Student: What stands out at the binding site on this serine/threonine protein kinase?

Tutor: A glutamate in a β-strand, which offers an antibody both a charged side chain and backbone groups for hydrogen bonding.

Student: Here is the target sequence: MNAEAGSLPEFDRSGTAALERSGTAARCGPEVVAPEGVEAQTCVMARGKAVWGRVYYRNTTGEELRSVLTLMGPGGRTVELHCAPAAHDEPGTCETPRVPSSGTPGSATAIAEFMGAGPVEEAPLLLRAGSERAPGARG

And here is the starting antibody Fv: VH: QVQLVQSGAEVKKPGASVKVSCKAFGYTFGFNFIHWVRQAPGQGLEWVGWIFTKDGRTNYAQKFQGRVTMTRDTSISTAYMELSRLRSDDTAVYYCARRGHKNLDKIIWGQGTMVTVSS VL: DIQMTQSPSSVSASVGDRVTIACRASESVYNSLNWYQQRPGKAPQLLIYAATGLQSGVPSRFSGSGSGTDFTLTINSLQPEDFATYYCQQTLITPRTFGGGTKLEIK

Computed backbone of the complex, before any changes:
């Protein structure tokens, strides 16, 4: 679990609280752990009228990975950034650029996908971590 | 292996509509973006839009907003692009494309569907 | 929308030459840029992803460089099969716009 993600104020799907704040807020999905040695937690971040995606990760596979972080923003606009998680056991982050949240910032979602190392023709998808929580989940 | 197979060529008159299909084989259909790209004869590539197959969310280039509708039918692993109020300058090859599900650096293209708009 | 400007629009070169193709974005796209090769009558094929990543099966004579707004595709030791049109595409934000293309003709 990434301590930084848990320390930020949250905002709901309406996004009203984030629009009124001067500080950064986050809406994060569950931490996802892959047995190969990758763990990640993906969030939608908001500050004022800006929204962006962030993934917190730890890569203990021993190799640099390739990953894609996609923000599906208000109004259907998507932002996609490629990341290269370093092969060490310290926590890391990757973020998309910030975009205006002129619609409903709480409607944005983010998805992070991590691909295994090695020859690209056989590199598997190791994990997918989304910013949405399961309906009815408490936690 | 993963492939995308598109519907056959279409000849339409101005003002009509066309619906092109893109059927996926050899992988799980969901959790991916299906992009549509067109190319008029002798011209470059033009991004039309995408559909996210899990929930059907779409995004279209401004030029096509109001004339294009993208849908999917997950039960038969098929995406559709419908373009209405056709004009002669809509004559093009229309491609569907997607990122590989297990290999994020791959892009798989359909074979293309020629749409000809003529009176 | 982010405009992608590609240059030159065409180039003639001999087998064995080194060819460079430039692509400029109207605003930063970070490393979110693809290069495609399109042979006549065929769908485009990905050569380079994320500005510098070589797609599986693409010969090592192809390379991509750049970030932000300025990007380059380089073909070292041009081969006859490299006759094609090349496109850049920014993939940062929708609409995912393409450059105008560069037609490579082999003498």
């Amino acid at each position: 679990m990434n301590a930084e993600a848990g320390s930020l104020p949250e905002f709901d799907r309406s996004g009203t609280a984030a629009l009124e704040r001067s500080g950064t807020a986050a809406r994060c999905g569950p931490e996802v752990v892959a047995p190969e040695g990758v763990e990640a937690q993906t969030c939608v971040m908001a500050r004022g009228k800006a929204v962006w995606g962030r993934v917190y990760y730890r890569n203990t596979t021993g190799e640099e990975l390739r990953s894609v972080l996609t923000l599906m923003g208000p109004g259907g606009r998507t932002v996609e950034l490629h990341c290269a998680p370093a092969a060490h056991d310290e926590p890391g982050t990757c973020e998309t650029p910030r975009v205006p949240s002129s619609g409903t910032p709480g409607s944005a979602t983010a998805i992070a996908e991590f691909m295994g190392a090695g020859p690209v023709e056989e590199a598997p998808l190791l994990l997918r971590a989304g910013s949405e929580r399961a309906p009815g989940a408490r936690g | 292996q993963v492939q995308l197979v598109q519907s056959g060529a279409e000849v339409k008159k101005p003002g009509a509509s066309v619906k092109v299909s893109c059927k996926a084989f050899g992988y799980t259909f969901g959790f991916n973006f299906i992009h549509w790209v067109r190319q008029a004869p002798g011209q470059g590539l033009e991004w039309v839009g995408w559909i996210f197959t899990k929930d059907g969310r779409t995004n279209y280039a401004q030029k096509f907003q109001g004339r294009v509708t993208m849908t999917r039918d997950t039960s038969i692993s098929t995406a559709y692009m419908e373009l209405s109020r056709l004009r002669s300058d809509d004559t093009a090859v229309y491609y569907c494309a997607r990122r590989g599900h297990k290999n994020l650096d791959k892009i798989i293209w359909g074979q293309g569907t020629m749409v000809t708009v003529s009176s | 929308d982010i405009q992608m400007t590609q240059s030159p629009s065409s180039v003639s070169a001999s087998v064995g030459d080194r060819v460079t193709i430039a692509c400029r974005a109207s605003e930063s796209v970070y490393n979110s840029l693809n290069w495609y090769q399109q042979r006549p009558g065929k769908a485009p094929q990905l050569l380079i992803y994320a500005a510098t990543g070589l797609q599986s099966g693409v010969p090592s004579r192809f390379s991509g460089s750049g970030s932000g707004t300025d990007f380059t595709l380089t073909i070292n030791s041009l081969q006859p099969e490299d006759f094609a049109t090349y496109y850049c595409q920014q993939t940062l934000i929708t609409p995912r716009t393409f450059g105008g293309g560069t037609k490579l003709e082999i003498k």

How do they fit together?

Tutor: All the structures and binding effects we discuss are computed predictions, not laboratory measurements. H: and L: mark the antibody's heavy and light chains, target residues have no prefix, and numbering runs sequentially along each chain.

The glutamate is E80. It forms salt bridges with H:R99 and L:R96, while L:S32 and L:L92 hydrogen-bond to its backbone. Heavy-chain aromatics gather around M72 and T78, and CDR-H3 reaches across to R66, M115, V120 and L125.

Student: The first round is L:L92→H, in CDR-L3. How does it fare?

Tutor: It ranks far worse than the start. The leucine rests against V79 and P97 while its backbone pairs with that of E80. With histidine, the complex has no reliable predicted arrangement, so there are no new contacts to inspect. A polar ring probably suits this nonpolar patch poorly.

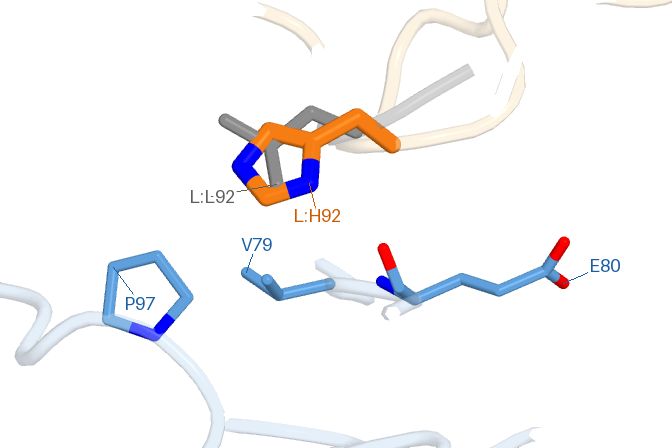
L:L92→H is shown with the old side chain in gray, the new one in orange, and target residues V79, E80 and P97 in blue. Here and below, any dashes link polar atoms that lie close in one sampled model; only those that persist from model to model count as bonds in the text.

Student: What about L:R96→Y, in the same loop?

Tutor: Predicted binding is greatly reduced. Arginine pairs its positive charge with E80, which neutral tyrosine cannot do. Losing that salt bridge is the likely cause, though the variant's placement is too uncertain to confirm it.

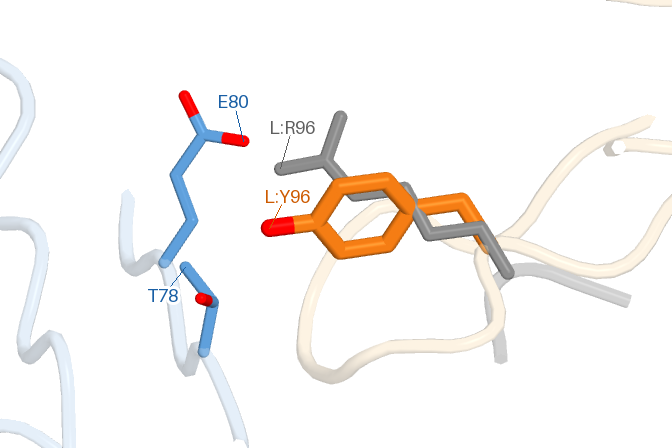
L:R96→Y is shown with target residues T78 and E80.

Student: And H:N103→D, in CDR-H3?

Tutor: That also ranks far worse. The asparagine lies against V120 and hydrogen-bonds to its backbone. Aspartate has a similar shape, but lacks the amide's hydrogen-bond donor and brings a negative charge toward a loop containing E121 and E122. Either could matter, but no dependable model of this complex emerges.

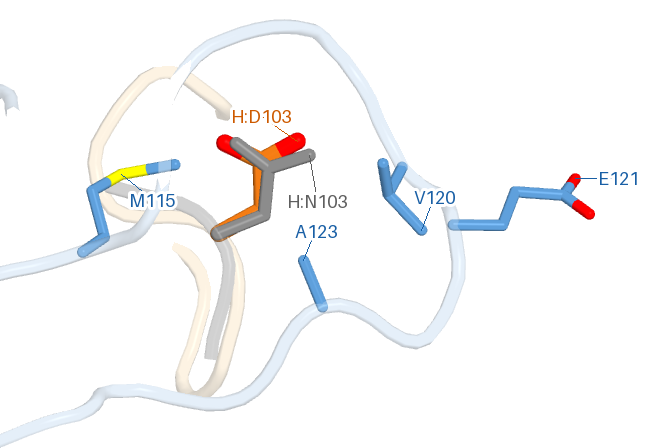
H:N103→D appears alongside target residues M115, V120, E121 and A123.

Student: What does L:A50→T do in CDR-L2?

Tutor: It ranks worse, so the start remains the best design so far. Alanine and threonine both sit against H82, and elsewhere H:D105 loses contact with V120. The branched side chain may fit less comfortably, but the contacts do not clearly explain the drop.

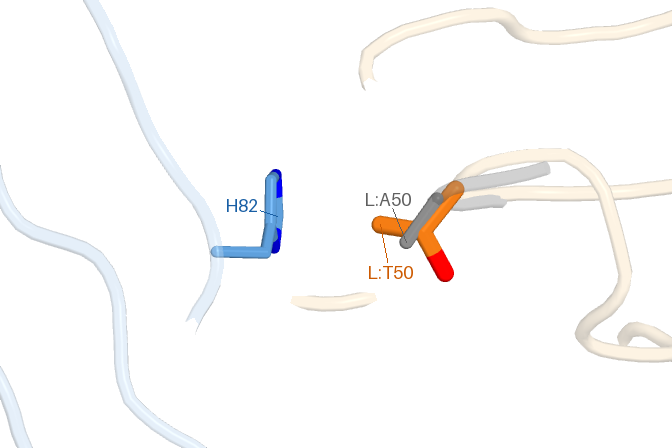
L:A50→T is drawn beside target residue H82.

Student: How does H:R57→W, in CDR-H2, compare?

Tutor: Predicted binding is essentially unchanged, and the replacement is not kept. Arginine touches M72 and hydrogen-bonds to T109. Tryptophan keeps M72 and spreads onto G76 and T78, so the added packing may roughly offset the lost hydrogen bond.

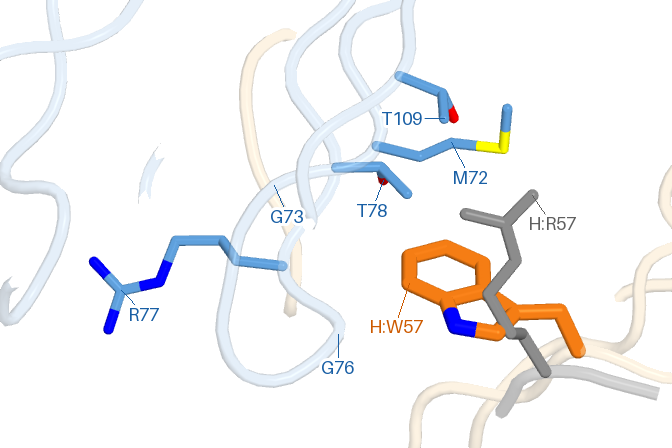
H:R57→W is shown with target residues including M72, G76, T78 and T109.

Student: Staying in that loop, what happens with H:K54→Y?

Tutor: It ranks better. Lysine has no consistent contact with the target, whereas tyrosine lies against P135, in a loop. Aromatic rings often pack well on proline, which plausibly explains the gain, even though H:D105 loses its contact with V120. This becomes the best design so far, and H:Y54 is carried forward.

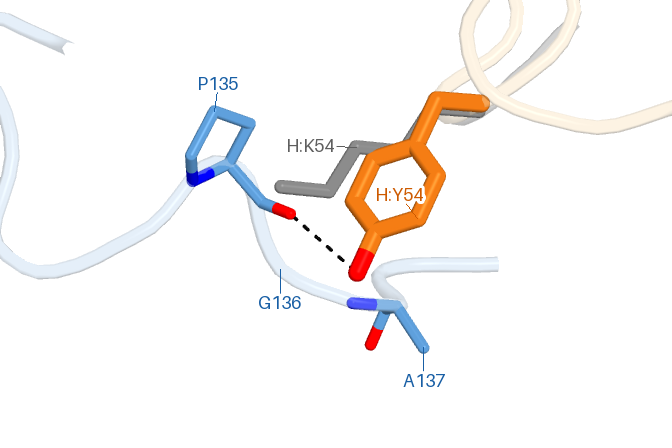
H:K54→Y appears with target residues P135, G136 and A137.

Student: On that new background, what comes of H:L104→T in CDR-H3?

Tutor: Predicted binding is reduced. Leucine spans E113, M115 and L125, while the shorter, more polar threonine keeps E113 and M115 but no longer reaches L125. The position seems to benefit from a longer nonpolar side chain, and leucine stays.

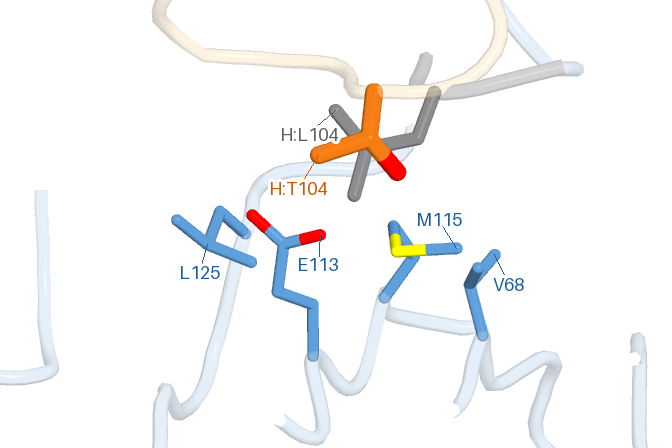
H:L104→T is drawn among target residues V68, E113, M115 and L125.

Student: And L:S32→T, in CDR-L1?

Tutor: It ranks far worse. Serine hydrogen-bonds to the backbone of E80. Threonine also has a hydroxyl, yet it loses that bond and presses against L81 and H82 instead. Its extra methyl group may keep the hydroxyl from lining up with the strand. Even a conservative replacement can be costly where geometry matters.

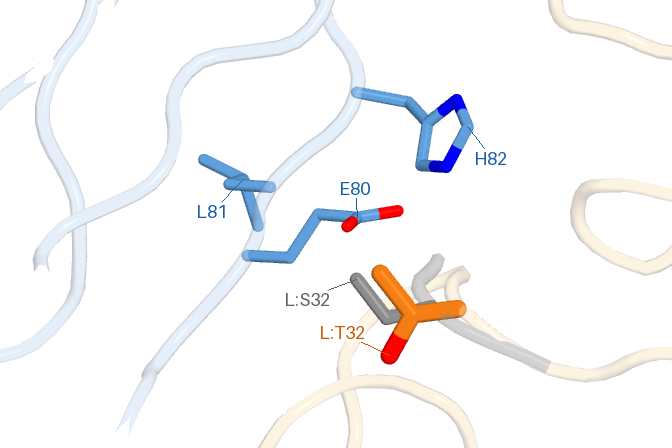
L:S32→T is shown beside target residues E80, L81 and H82.

Student: What is the outcome for H:H101→D, in CDR-H3?

Tutor: Predicted binding is improved, so H:D101 joins H:Y54 in the best design so far. Histidine has no stable target contact, and aspartate only grazes L125, so direct contact explains little. Elsewhere, H:F31 gains contact with A134, and H:R99 gives up its salt bridge to E80. The replacement may act indirectly, through the loop's shape or charge.

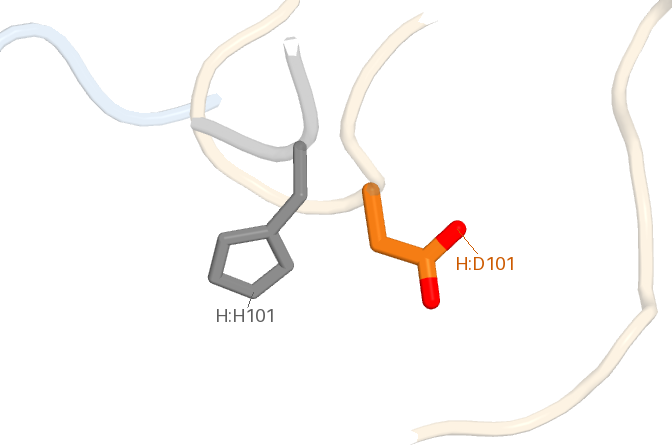
H:H101→D is shown with no target residue close enough to draw.

Student: How about L:N31→S, in CDR-L1?

Tutor: That ranks worse and is dropped. Asparagine brushes L81 and H82, while the shorter serine makes no lasting contact. In the heavy chain, H:W50 gains contact with M72 and H:F52 with I111, but H:K102 loses its backbone hydrogen bond to L125. The cost may come from a shift in the overall fit as much as from the local loss.

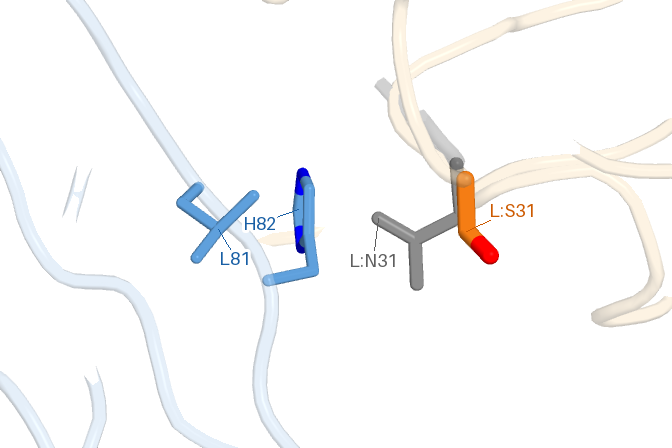
L:N31→S appears with target residues L81 and H82.

Student: And next door, L:Y30→L?

Tutor: Predicted binding is reduced here too. Tyrosine covers both L81 and P97, but leucine reaches only P97, suggesting that the broad ring is useful for bridging them. Elsewhere, H:F33 picks up T70 and H:W50 picks up M72, while H:F31 leaves A134. Tyrosine stays.

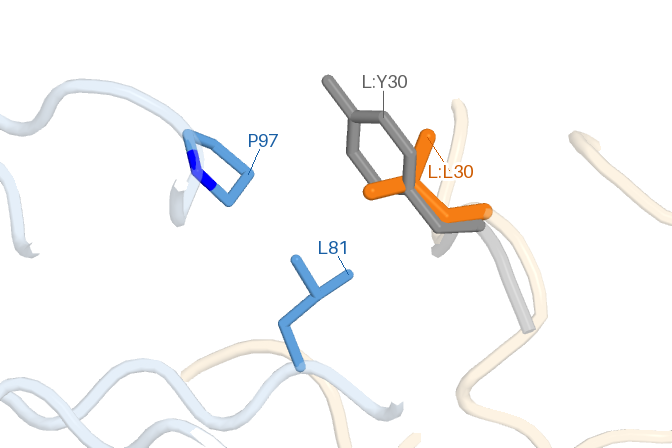
L:Y30→L is drawn with target residues L81 and P97.

Student: What does H:R99→W do in CDR-H3?

Tutor: It ranks far worse. In the best design so far, this arginine forms a salt bridge with E113 rather than E80. Tryptophan removes the charge and adds a rigid, bulky ring. The antibody can no longer be placed with confidence, so the two possible causes cannot be separated.

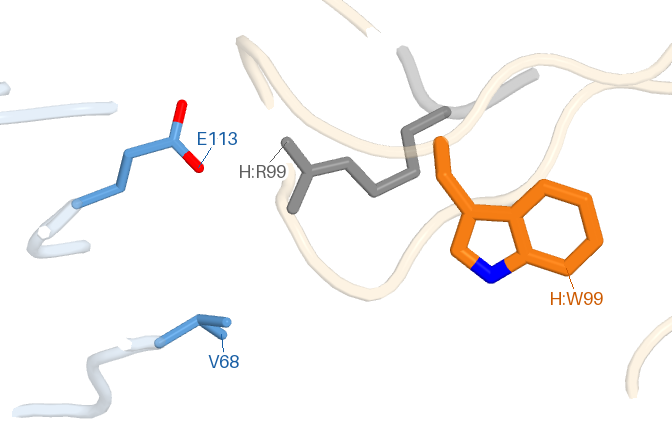
H:R99→W is shown with target residues V68 and E113.

Student: How does the round with H:N59→W, in CDR-H2, turn out?

Tutor: It ranks about the same and is not carried forward. Asparagine sits against G76 and hydrogen-bonds to its backbone. Tryptophan trades that bond for wider contact across G75, G76 and R77, and L:T94 gains packing against T78. However, H:F31 loses A134 and P135, and H:Y54 also loses P135. The gains and losses may cancel.

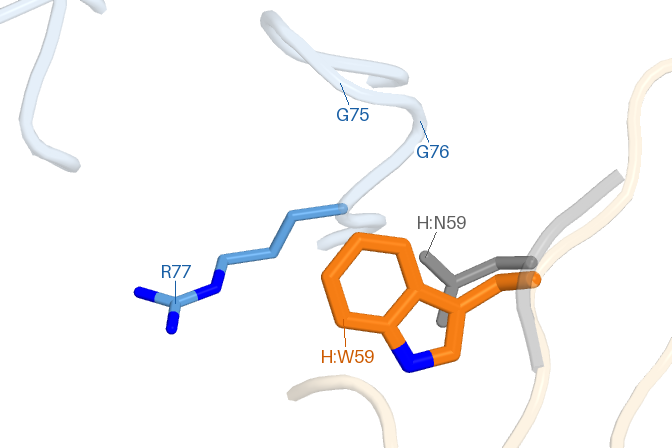
H:N59→W appears beside target residues G75, G76 and R77.

Student: What if the aspartate in CDR-H3 is lengthened, with H:D101→E?

Tutor: Predicted binding is about unchanged, so aspartate stays. Either side chain only skims L125, and with glutamate L:Y49 no longer lies against R66. The similar results fit the idea that charge matters more here than exact length, without proving it.

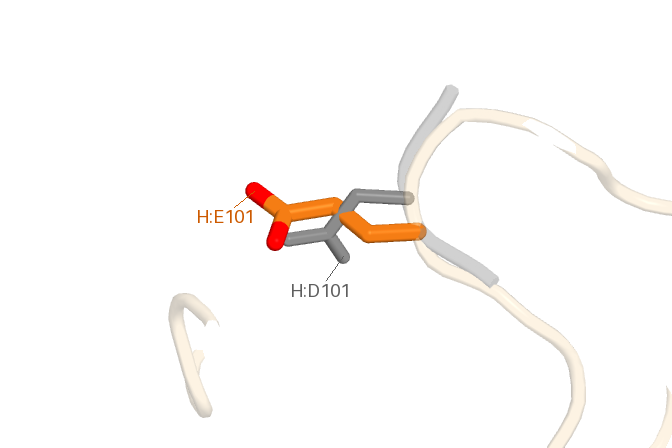
H:D101→E is shown without target residues, as none is near enough to draw.

Student: And H:D105→L, in the same loop?

Tutor: It ranks better and is kept. Aspartate forms a salt bridge with R66. Leucine gives that up but nestles against R66, M115 and V120, and H:F52 gains contact with I111. A salt bridge must repay the cost of stripping water from its charges. With methionine and valine nearby, nonpolar packing may be the better bargain.

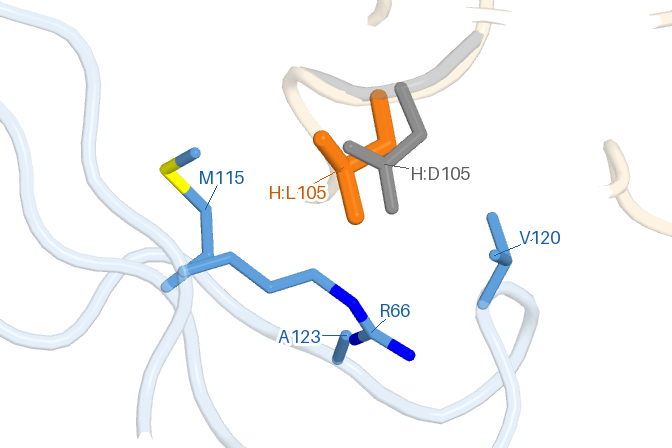
H:D105→L is drawn among target residues R66, M115, V120 and A123.

Student: Which design is best overall?

Tutor: The one combining H:K54→Y, H:H101→D and H:D105→L, with the light chain unaltered. It ranks far better than the start, and its interface is predicted with confidence.

Its sequence is: VH: QVQLVQSGAEVKKPGASVKVSCKAFGYTFGFNFIHWVRQAPGQGLEWVGWIFTYDGRTNYAQKFQGRVTMTRDTSISTAYMELSRLRSDDTAVYYCARRGDKNLLKIIWGQGTMVTVSS VL: DIQMTQSPSSVSASVGDRVTIACRASESVYNSLNWYQQRPGKAPQLLIYAATGLQSGVPSRFSGSGSGTDFTLTINSLQPEDFATYYCQQTLITPRTFGGGTKLEIK

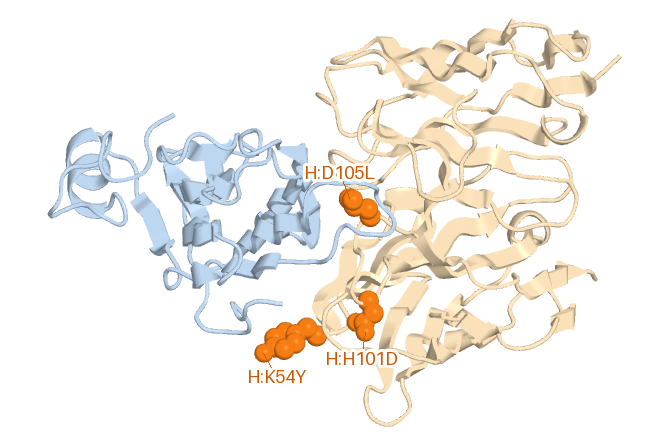
The whole final complex is shown with the target in pale blue, the binder in pale orange, and side chains that differ from the start as orange spheres.

Student: So what does this target want from a binder?

Tutor: Along the strand containing E80, the predictions favor a precise fit. L:R96 supplies a positive charge, L:S32 a small hydroxyl for the backbone, and L:L92 and L:T94 pair backbone to backbone with E80 and T78. Around them, the favored side chains are nonpolar L:L92 against V79 and P97, aromatic L:Y30 across L81 and P97, and small L:A50 beside H82. The amide of L:N31 is also preferred to serine, and that residue hydrogen-bonds to the H82 backbone in the final model.

On the heavy chain, they favor positive H:R99 near E113, neutral H:N103 at the V120 backbone, and the leucines H:L104 and H:L105 on the patch formed by M115, V120 and L125. Aromatics cover M72, T78 and I111, though their importance is untested, and H:Y54 extends the interface to P135. An acidic residue suits H:101 despite scarcely meeting the target, while tryptophan is tolerated at H:57 or H:59 without benefit.

The predictions argue against swapping H:R99 or L:R96 for aromatics, putting an acid at H:103 or histidine at L:92, shrinking H:L104 or L:Y30, and adding a branch at L:32 or L:50. They also favor judging each salt bridge by its surroundings: keep the arginines facing E80 and E113, but meet the nonpolar patch beside R66 with leucine.